The target is a DnaA C-terminal domain-containing protein from Aurantimonas coralicida, and the sequence used here may be just one domain of it.

Target sequence: MNGPTIRCIQRETAIAFDVPLDAMTERGATRDLTRARHAAMYLARCLTNKSFPVVARCFGRDHATIMYGVDRVRHFHQRDPDFKRRINAAAEAVAKTVK

Starting binder, a 67-residue minibinder: NLTKAEVDAIVKEIVKENSKKGALILVKIFVTDLEDAGKDDLADEAKKAFKKYAGYPEDDDEIFNFN

The two are predicted to dock like this:
């Protein structure tokens, strides 16, 4: 099965979290931008075969930042029902784009 | 502390409640979380359960390998 691209994941996550797509590469630090970016990093980790350095380049971050974002989703963000709803919506939208 | 039986049951429910593509995506996420937690035995159980319930050959090693 051909998996999703990181670009697709960024786009569908931005839509699900109601943030601009460029939030994925910008340095904005509001709560809404940060949690959306972390969600996209988490989905990229789970749904692609790409290494952390490759994922980091797609987000304009270093790989330690990607590792931190993934950890925040696993151990913090998923406790918020709104976050859970939005990341599930993003994952479902990504699934529809996979051939 | 999940058991193999609990992992099997979780995957069965995912396959039951979702389309085949949706279930694959959700199980891939579950497997990755287990592997990153160092729980490779449970990750392997989840893969095996998915193949069983979604109707893939047990020896299909490529289904979770997204290119």
């Amino acid at each position: 099965m051909n998996g999703p691209t990181i670009r697709c994941i960024q786009r569908e996550t931005a839509i699900a979290f109601d943030v601009p797509l460029d939030a994925m590469t910008e340095r904005g630090a509001t709560r809404d931008l940060t949690r959306a970016r972390h969600a996209a990093m988490y989905l990229a980790r789970c749904l692609t075969n790409k290494s952390f350095p490759v994922v980091a380049r797609c987000f304009g971050r270093d790989h330690a930042t990607i590792m931190y974002g993934v950890d925040r989703v696993r151990h913090f963000h998923q406790r918020d029902p709104d976050f859970k709803r939005r990341i599930n919506a993003a994952a479902e939208a990504v699934a529809k784009t996979v051939k | 502390n999940l058991t193999k039986a609990e992992v099997d049951a979780i995957v069965k429910e995912i396959v039951k409640e979702n389309s085949k593509k949706g279930a694959l995506i959700l199980v891939k996420i579950f497997v990755t979380d287990l592997e990153d937690a160092g729980k490779d035995d449970l990750a392997d159980e989840a893969k095996k359960a998915f193949k069983k319930y979604a109707g893939y050959p047990e020896d299909d090693d490529e289904i979770f390998n997204f290119n």

The site combines a helical surface on the target, including Y42, R45, C46, L47, R74 and A95, with loop residues such as M1 to P4, N49 and V98. The binder lays its second helix across this surface, and its C-terminal loop lies near the target's N-terminus.

All structures and binding outcomes here come from prediction rather than experiment. Each variant carries swaps in the binder and is compared with the parent, the best design up to that point.

Does L24K+T32Y+N65F gain or lose affinity compared with the parent? It is predicted to lose affinity, and no reliable pose emerges. In the parent, helix residues L24 and T32 rest on the target's M1 and C46, while N65 in the loop hydrogen bonds to the target's N49. Tyrosine may be too bulky for the place threonine fills, but the swaps come together and none can be singled out.

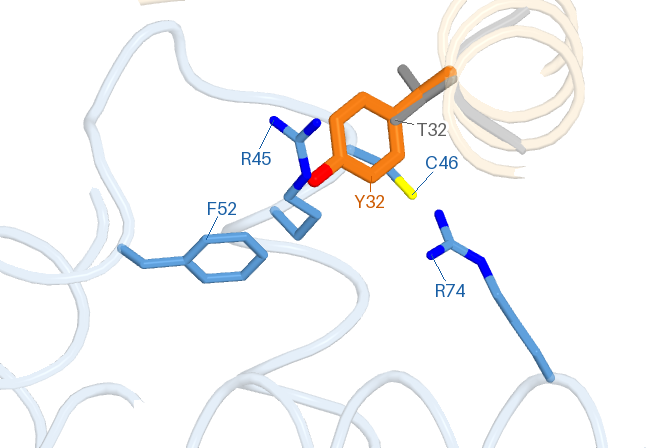
T32Y on the parent's pose near R45, C46, F52 and R74, with the old side chain gray, the new one orange and target residues blue. Dashes in these pictures mark polar contacts in a single prediction; the description keeps to bonds found in a majority of the models.

Does I25P+D33E+D36E leave affinity intact? No, predicted affinity drops, and the binder has no convincing placement. The parent's I25 covers the target's L47 and A95, while D33 and D36 both pair with the target's R74. Proline tends to break helices, and glutamate carries the same charge farther out than aspartate, so either kind of change could be responsible.

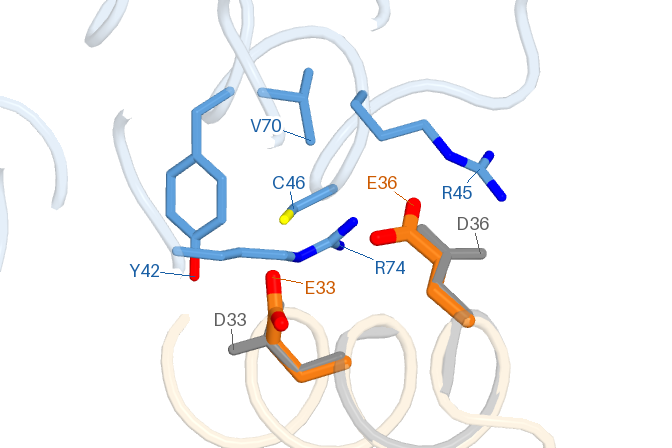
D33E and D36E on the parent's pose, near the target's Y42, R45 and R74.

What is the predicted binding consequence of L24W? None. Tryptophan lies against the target's M1 just as leucine does. Elsewhere, the binder's K28 gains a hydrogen bond to the target's C46 backbone, and its F66 reaches the target's N2 and T48. Position 24 seems to have room for a large ring without rewarding it, and the parent stays.

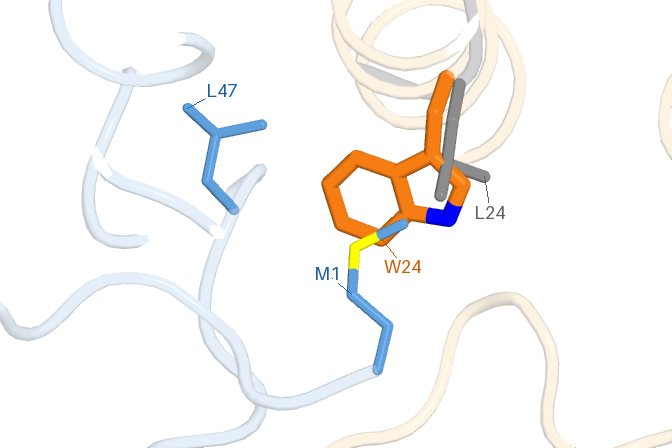
L24W beside the target's M1 and L47.

Does N65Q leave binding unchanged? Yes, it is essentially unchanged in the prediction. The longer amide gives up the hydrogen bond to the target's N49, and the residue instead bonds backbone to backbone with the target's M1. The binder's D33 also stops packing against the target's Y42. The N49 bond looks replaceable, but the swap is not kept.

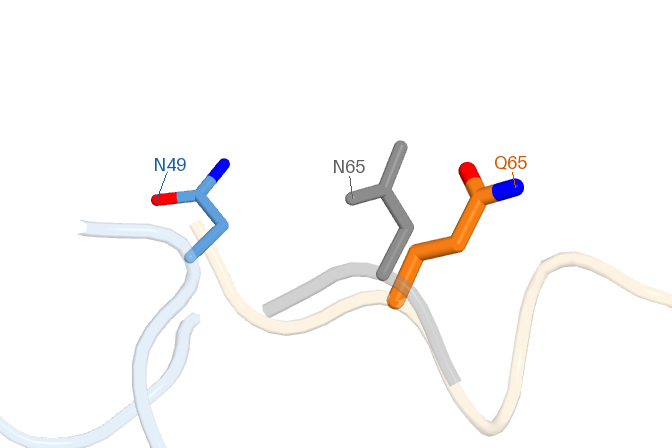
N65Q beside the target's N49.

Is I29F worth pursuing? Not for binding, which is computed to stay about the same. Isoleucine in this helix position touches the target's Y42, C46 and L47, whereas phenylalanine touches Y42, L43 and A91. The binder's L26 picks up the target's E92 and A95, but its D33 loses both the packing on Y42 and the salt bridge to R74. Gains and losses appear to cancel.

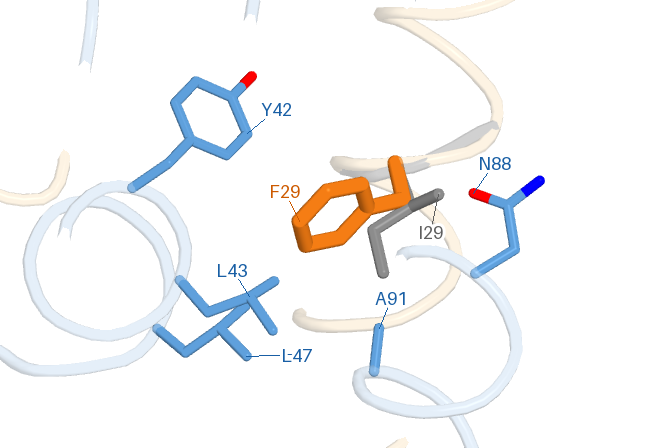
I29F near the target's Y42, L43, L47 and A91, with the old binder laid onto the new pose.

Suppose D33N+N65S+F66A were introduced: what would happen to binding? It would probably weaken, as the prediction finds no dependable pose. Asparagine lacks the charge that D33 offers the target's R74, and serine shortens the side chain that reaches the target's N49. Alanine removes the ring that F66 sets against the target's M1, G3, P4 and L47. Any of these could contribute.

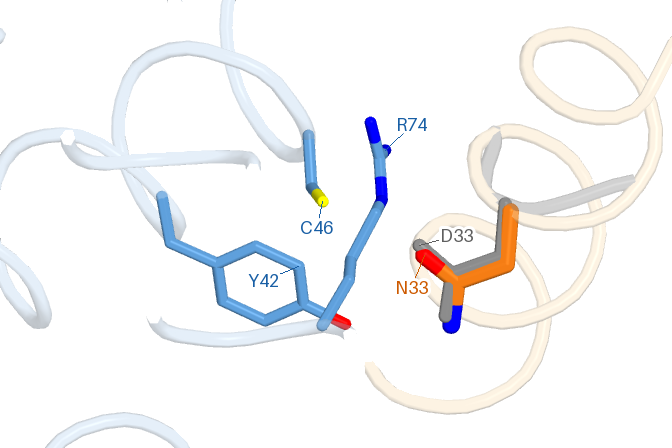
D33N on the parent's pose, near the target's Y42, C46 and R74.

Does N65Y gain or lose affinity against the parent? It gains predicted affinity. Tyrosine packs against the target's N49, where asparagine makes a hydrogen bond. A broad ring may offer more useful contact than a small amide, whose bond has to compete with water. This variant becomes the parent.

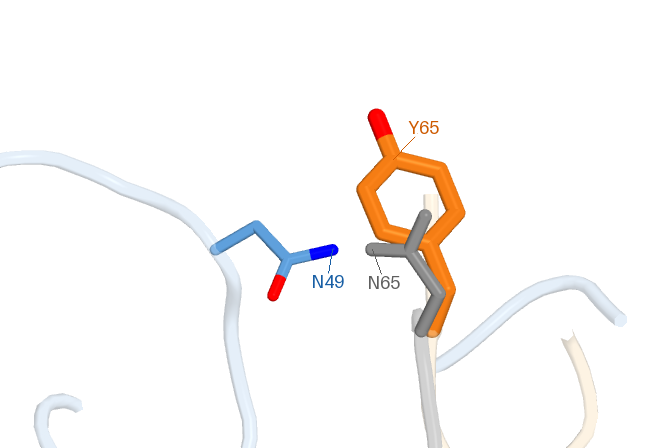
N65Y beside the target's N49.

Does K21V+I29Y+N67L leave affinity intact? No, predicted affinity drops sharply, with no trustworthy pose. Valine cannot make K21's hydrogen bond to the target's V98 backbone. Tyrosine brings a hydroxyl to the largely nonpolar patch that I29 covers, and the terminal N67 only grazes the target in the parent. The two helix swaps are plausible causes, though neither is isolated.

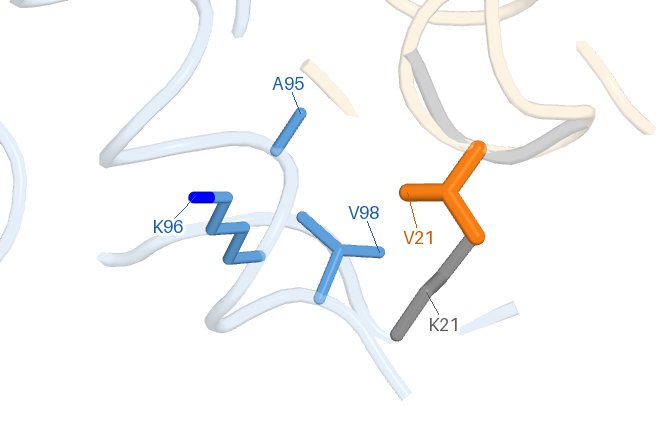
K21V on the parent's pose, near the target's A95, K96 and V98.

What verdict describes the predicted effect of K28T on binding? Decline. In the parent, K28 lies along the target's L47 and hydrogen bonds to its C46 backbone, and the variant finds no reliable pose. Lysine supplies both a long nonpolar stem and a hydrogen bond donor at its tip. Threonine is probably too short for either job and is also less suited to a helix.

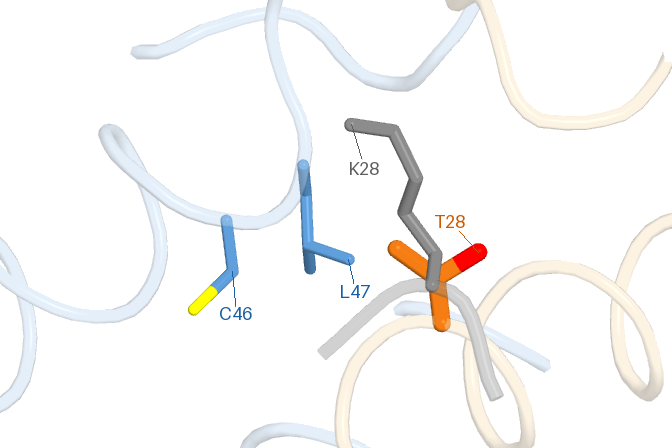
K28T beside the target's C46 and L47.

Does D36E leave binding unchanged? No, predicted binding goes down steeply, and no convincing complex forms. The parent's D36 makes salt bridges with the target's R45 and R74 and also rests against R74. Glutamate keeps the charge and adds just one methylene, which suggests that the arginines need the carboxylate at a precise distance from the helix.

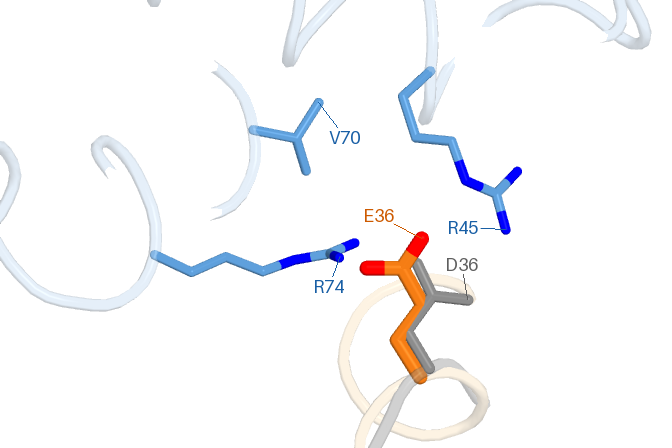
D36E on the parent's pose, near the target's R45, V70 and R74.

Is F66S worth pursuing? No, it is predicted to bind far worse, with no dependable placement. The parent's F66 reaches from the loop to the target's M1, G3, P4 and L47. A small, polar serine cannot cover that surface, so the ring likely anchors the binder's tail to the target.

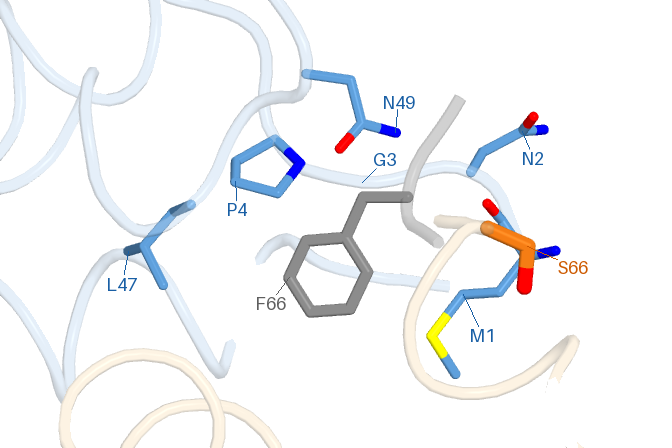
F66S on the parent's pose, near the target's M1 to P4, L47 and N49.

What would happen to binding if K28E were introduced? It would probably weaken a great deal, and the prediction settles on no pose. Glutamate cannot donate lysine's hydrogen bond to the target's C46 backbone, and it offers less stem to L47. A negative charge near a backbone carbonyl may explain why it fares even worse than threonine.

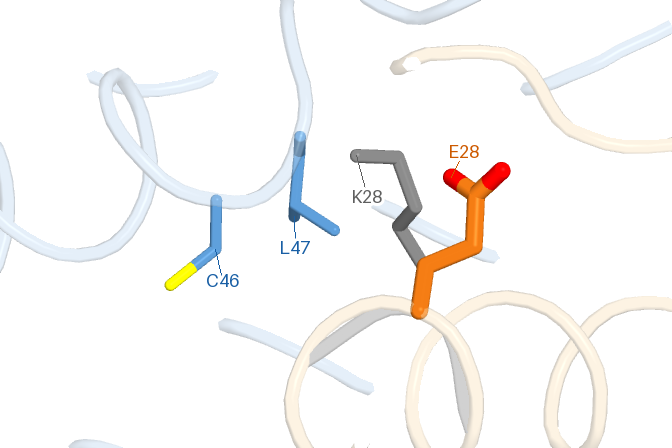
K28E on the parent's pose, beside the target's C46 and L47.

Does I25F gain or lose affinity relative to the parent? It makes a large predicted gain. Isoleucine touches the target's L47 and A95, and phenylalanine keeps both while reaching M1, P4, V94 and V98. The binder's K21, L26 and I29 also gain packing on the target's A95, N88 and L43, respectively. The ring appears to fill a hydrophobic pocket that isoleucine leaves partly empty. This variant is the new parent.

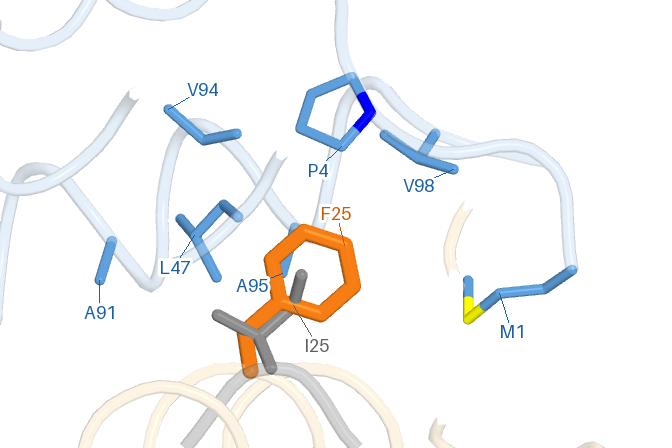
I25F among the target's M1, P4, L47, V94, A95 and V98.

Does K28F+D33F+D36E leave affinity intact? No, computed affinity falls a long way, and no credible pose remains. The phenylalanines remove K28's hydrogen bond to the target's C46 backbone and D33's polar links to the target's Y42 and R74. D36E is very damaging alone in an earlier parent and could account for the loss, so little can be concluded about the rings.

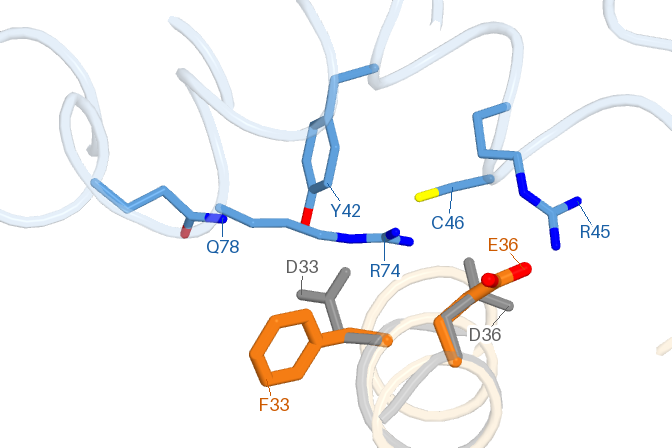
D33F and D36E on the parent's pose, near the target's Y42, R45 and R74.

What is the predicted consequence of L2K+Y53A+Y65N for binding? Improvement. Neither position 2, in a loop, nor position 53, in the third helix, has lasting contact with the target before or after. In this parent, Y65 bonds backbone to backbone with the target's M1, and asparagine does the same. These contacts do not explain the gain, and no one swap can claim it. All three carry forward into the new parent.

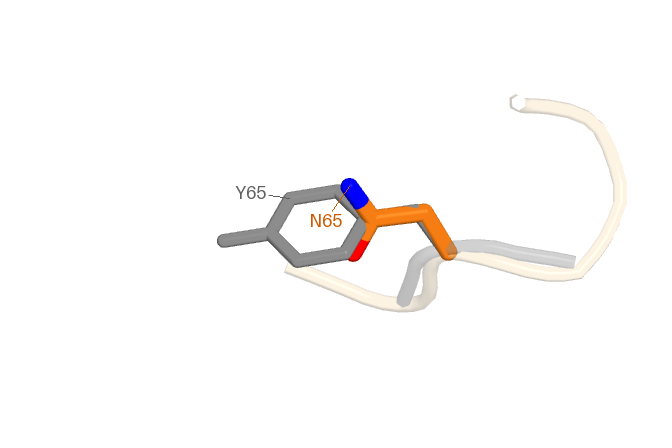
Y65N, with no target residue close enough to be drawn.

Does G22I leave binding unchanged? No, modelled binding goes down sharply. Glycine in the second helix only brushes the target's E92 and A95. Isoleucine packs against the target's P4 and A95, but the binder now sits in a different pose. Having no side chain here probably lets the helix approach closely, so added bulk displaces it.

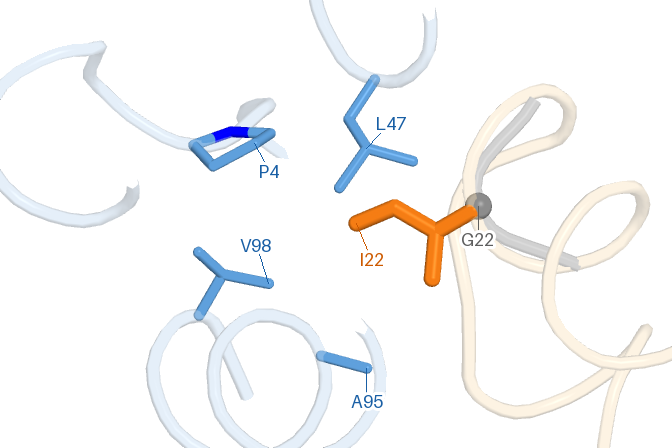
G22I near the target's P4, L47, A95 and V98, with the old binder laid onto the new pose.

Is K28P+D33N+F66Q worth pursuing? No, it is expected to bind much worse and has no reliable pose. Proline strains the helix and removes K28's hold on the target's C46 and L47. Asparagine cannot form D33's salt bridge to the target's R74, and glutamine replaces the ring lying on the target's M1, G3 and L47. Their separate costs are unknown.

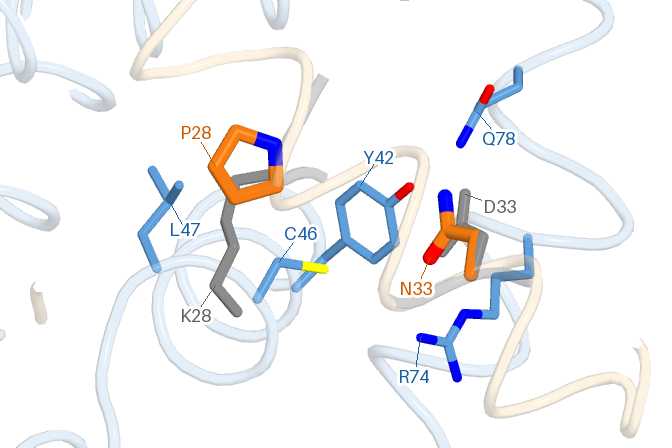
D33N and K28P on the parent's pose, near the target's Y42, C46, L47 and R74.

Suppose F25L+L26I+F66H were introduced: how would binding respond? It would probably weaken greatly, since no convincing complex is predicted. Leucine has less reach than F25 in the target's hydrophobic pocket, isoleucine reshapes the side chain that meets the target's N88, and histidine is smaller and more polar than F66. Each swap looks mild, but together they may loosen too much packing.

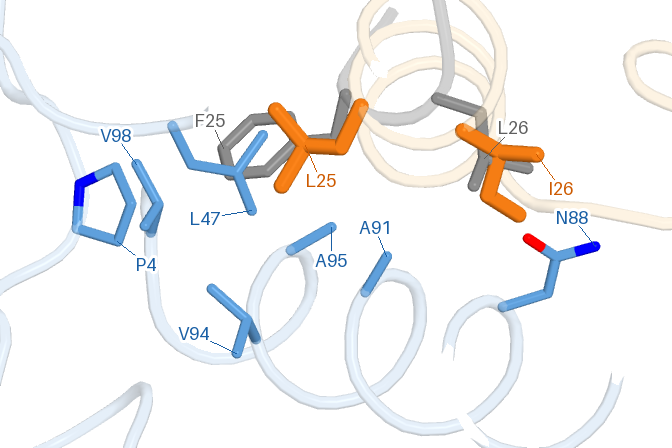
F25L and L26I near the target's P4, L47, N88, V94, A95 and V98.

Does K28P+T32S+D33R gain or lose affinity compared with the parent? It loses heavily in the prediction, with no trustworthy placement. Proline again interrupts the helix, and serine drops a methyl group where T32 meets the target's C46. Arginine puts a positive charge where D33 pairs with the target's R74. Repulsion and helix distortion are both plausible, and this variant cannot separate them.

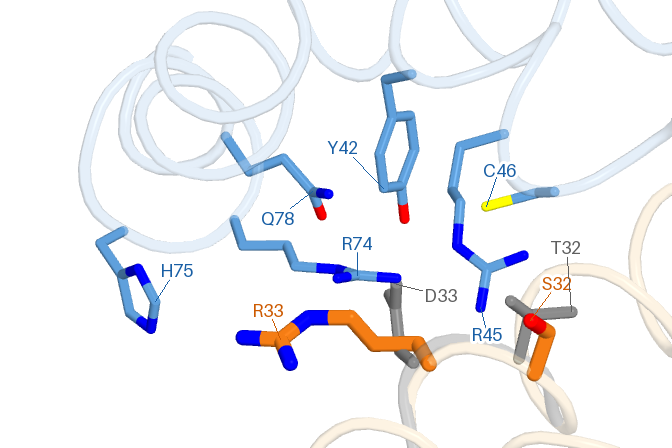
D33R and T32S on the parent's pose, near the target's Y42, R45, C46 and R74.

The best design overall is the start plus L2K+I25F+Y53A, with position 65 back at asparagine. It is predicted to bind far better than the start, and its modelled interface is confident.

Final sequence: NKTKAEVDAIVKEIVKENSKKGALFLVKIFVTDLEDAGKDDLADEAKKAFKKAAGYPEDDDEIFNFN

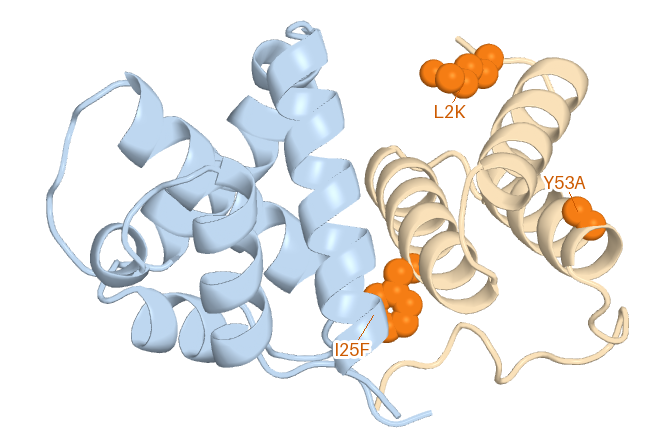
The final complex, with the target pale blue, the binder pale orange and side chains that differ from the start as orange spheres.

The predictions favor a binder whose second helix pairs hydrophobic packing with precisely placed charges. Position 25 does best with phenylalanine, in the pocket lined by the target's M1, P4, L47, V94, A95 and V98. Another phenylalanine at 66 covers the target's M1, G3 and L47. Lysine at 28 reaches the target's C46 backbone, aspartate at 36 meets the target's R45 and R74, and glycine at 22 appears to allow a close fit.

The binder's K21, L26, T32 and D33 also contribute contacts, though they are only swapped in combination. Positions 24 and 29 accept larger nonpolar side chains without predicted benefit, and 65 tolerates asparagine, glutamine or tyrosine.

The predictions argue against bulk at 22, a short or acidic residue at 28, a longer acid at 36 and a small polar residue at 66. Proline in the contact helix and loss of the negative charge at 33 also look unfavorable, though that evidence comes only from combined swaps.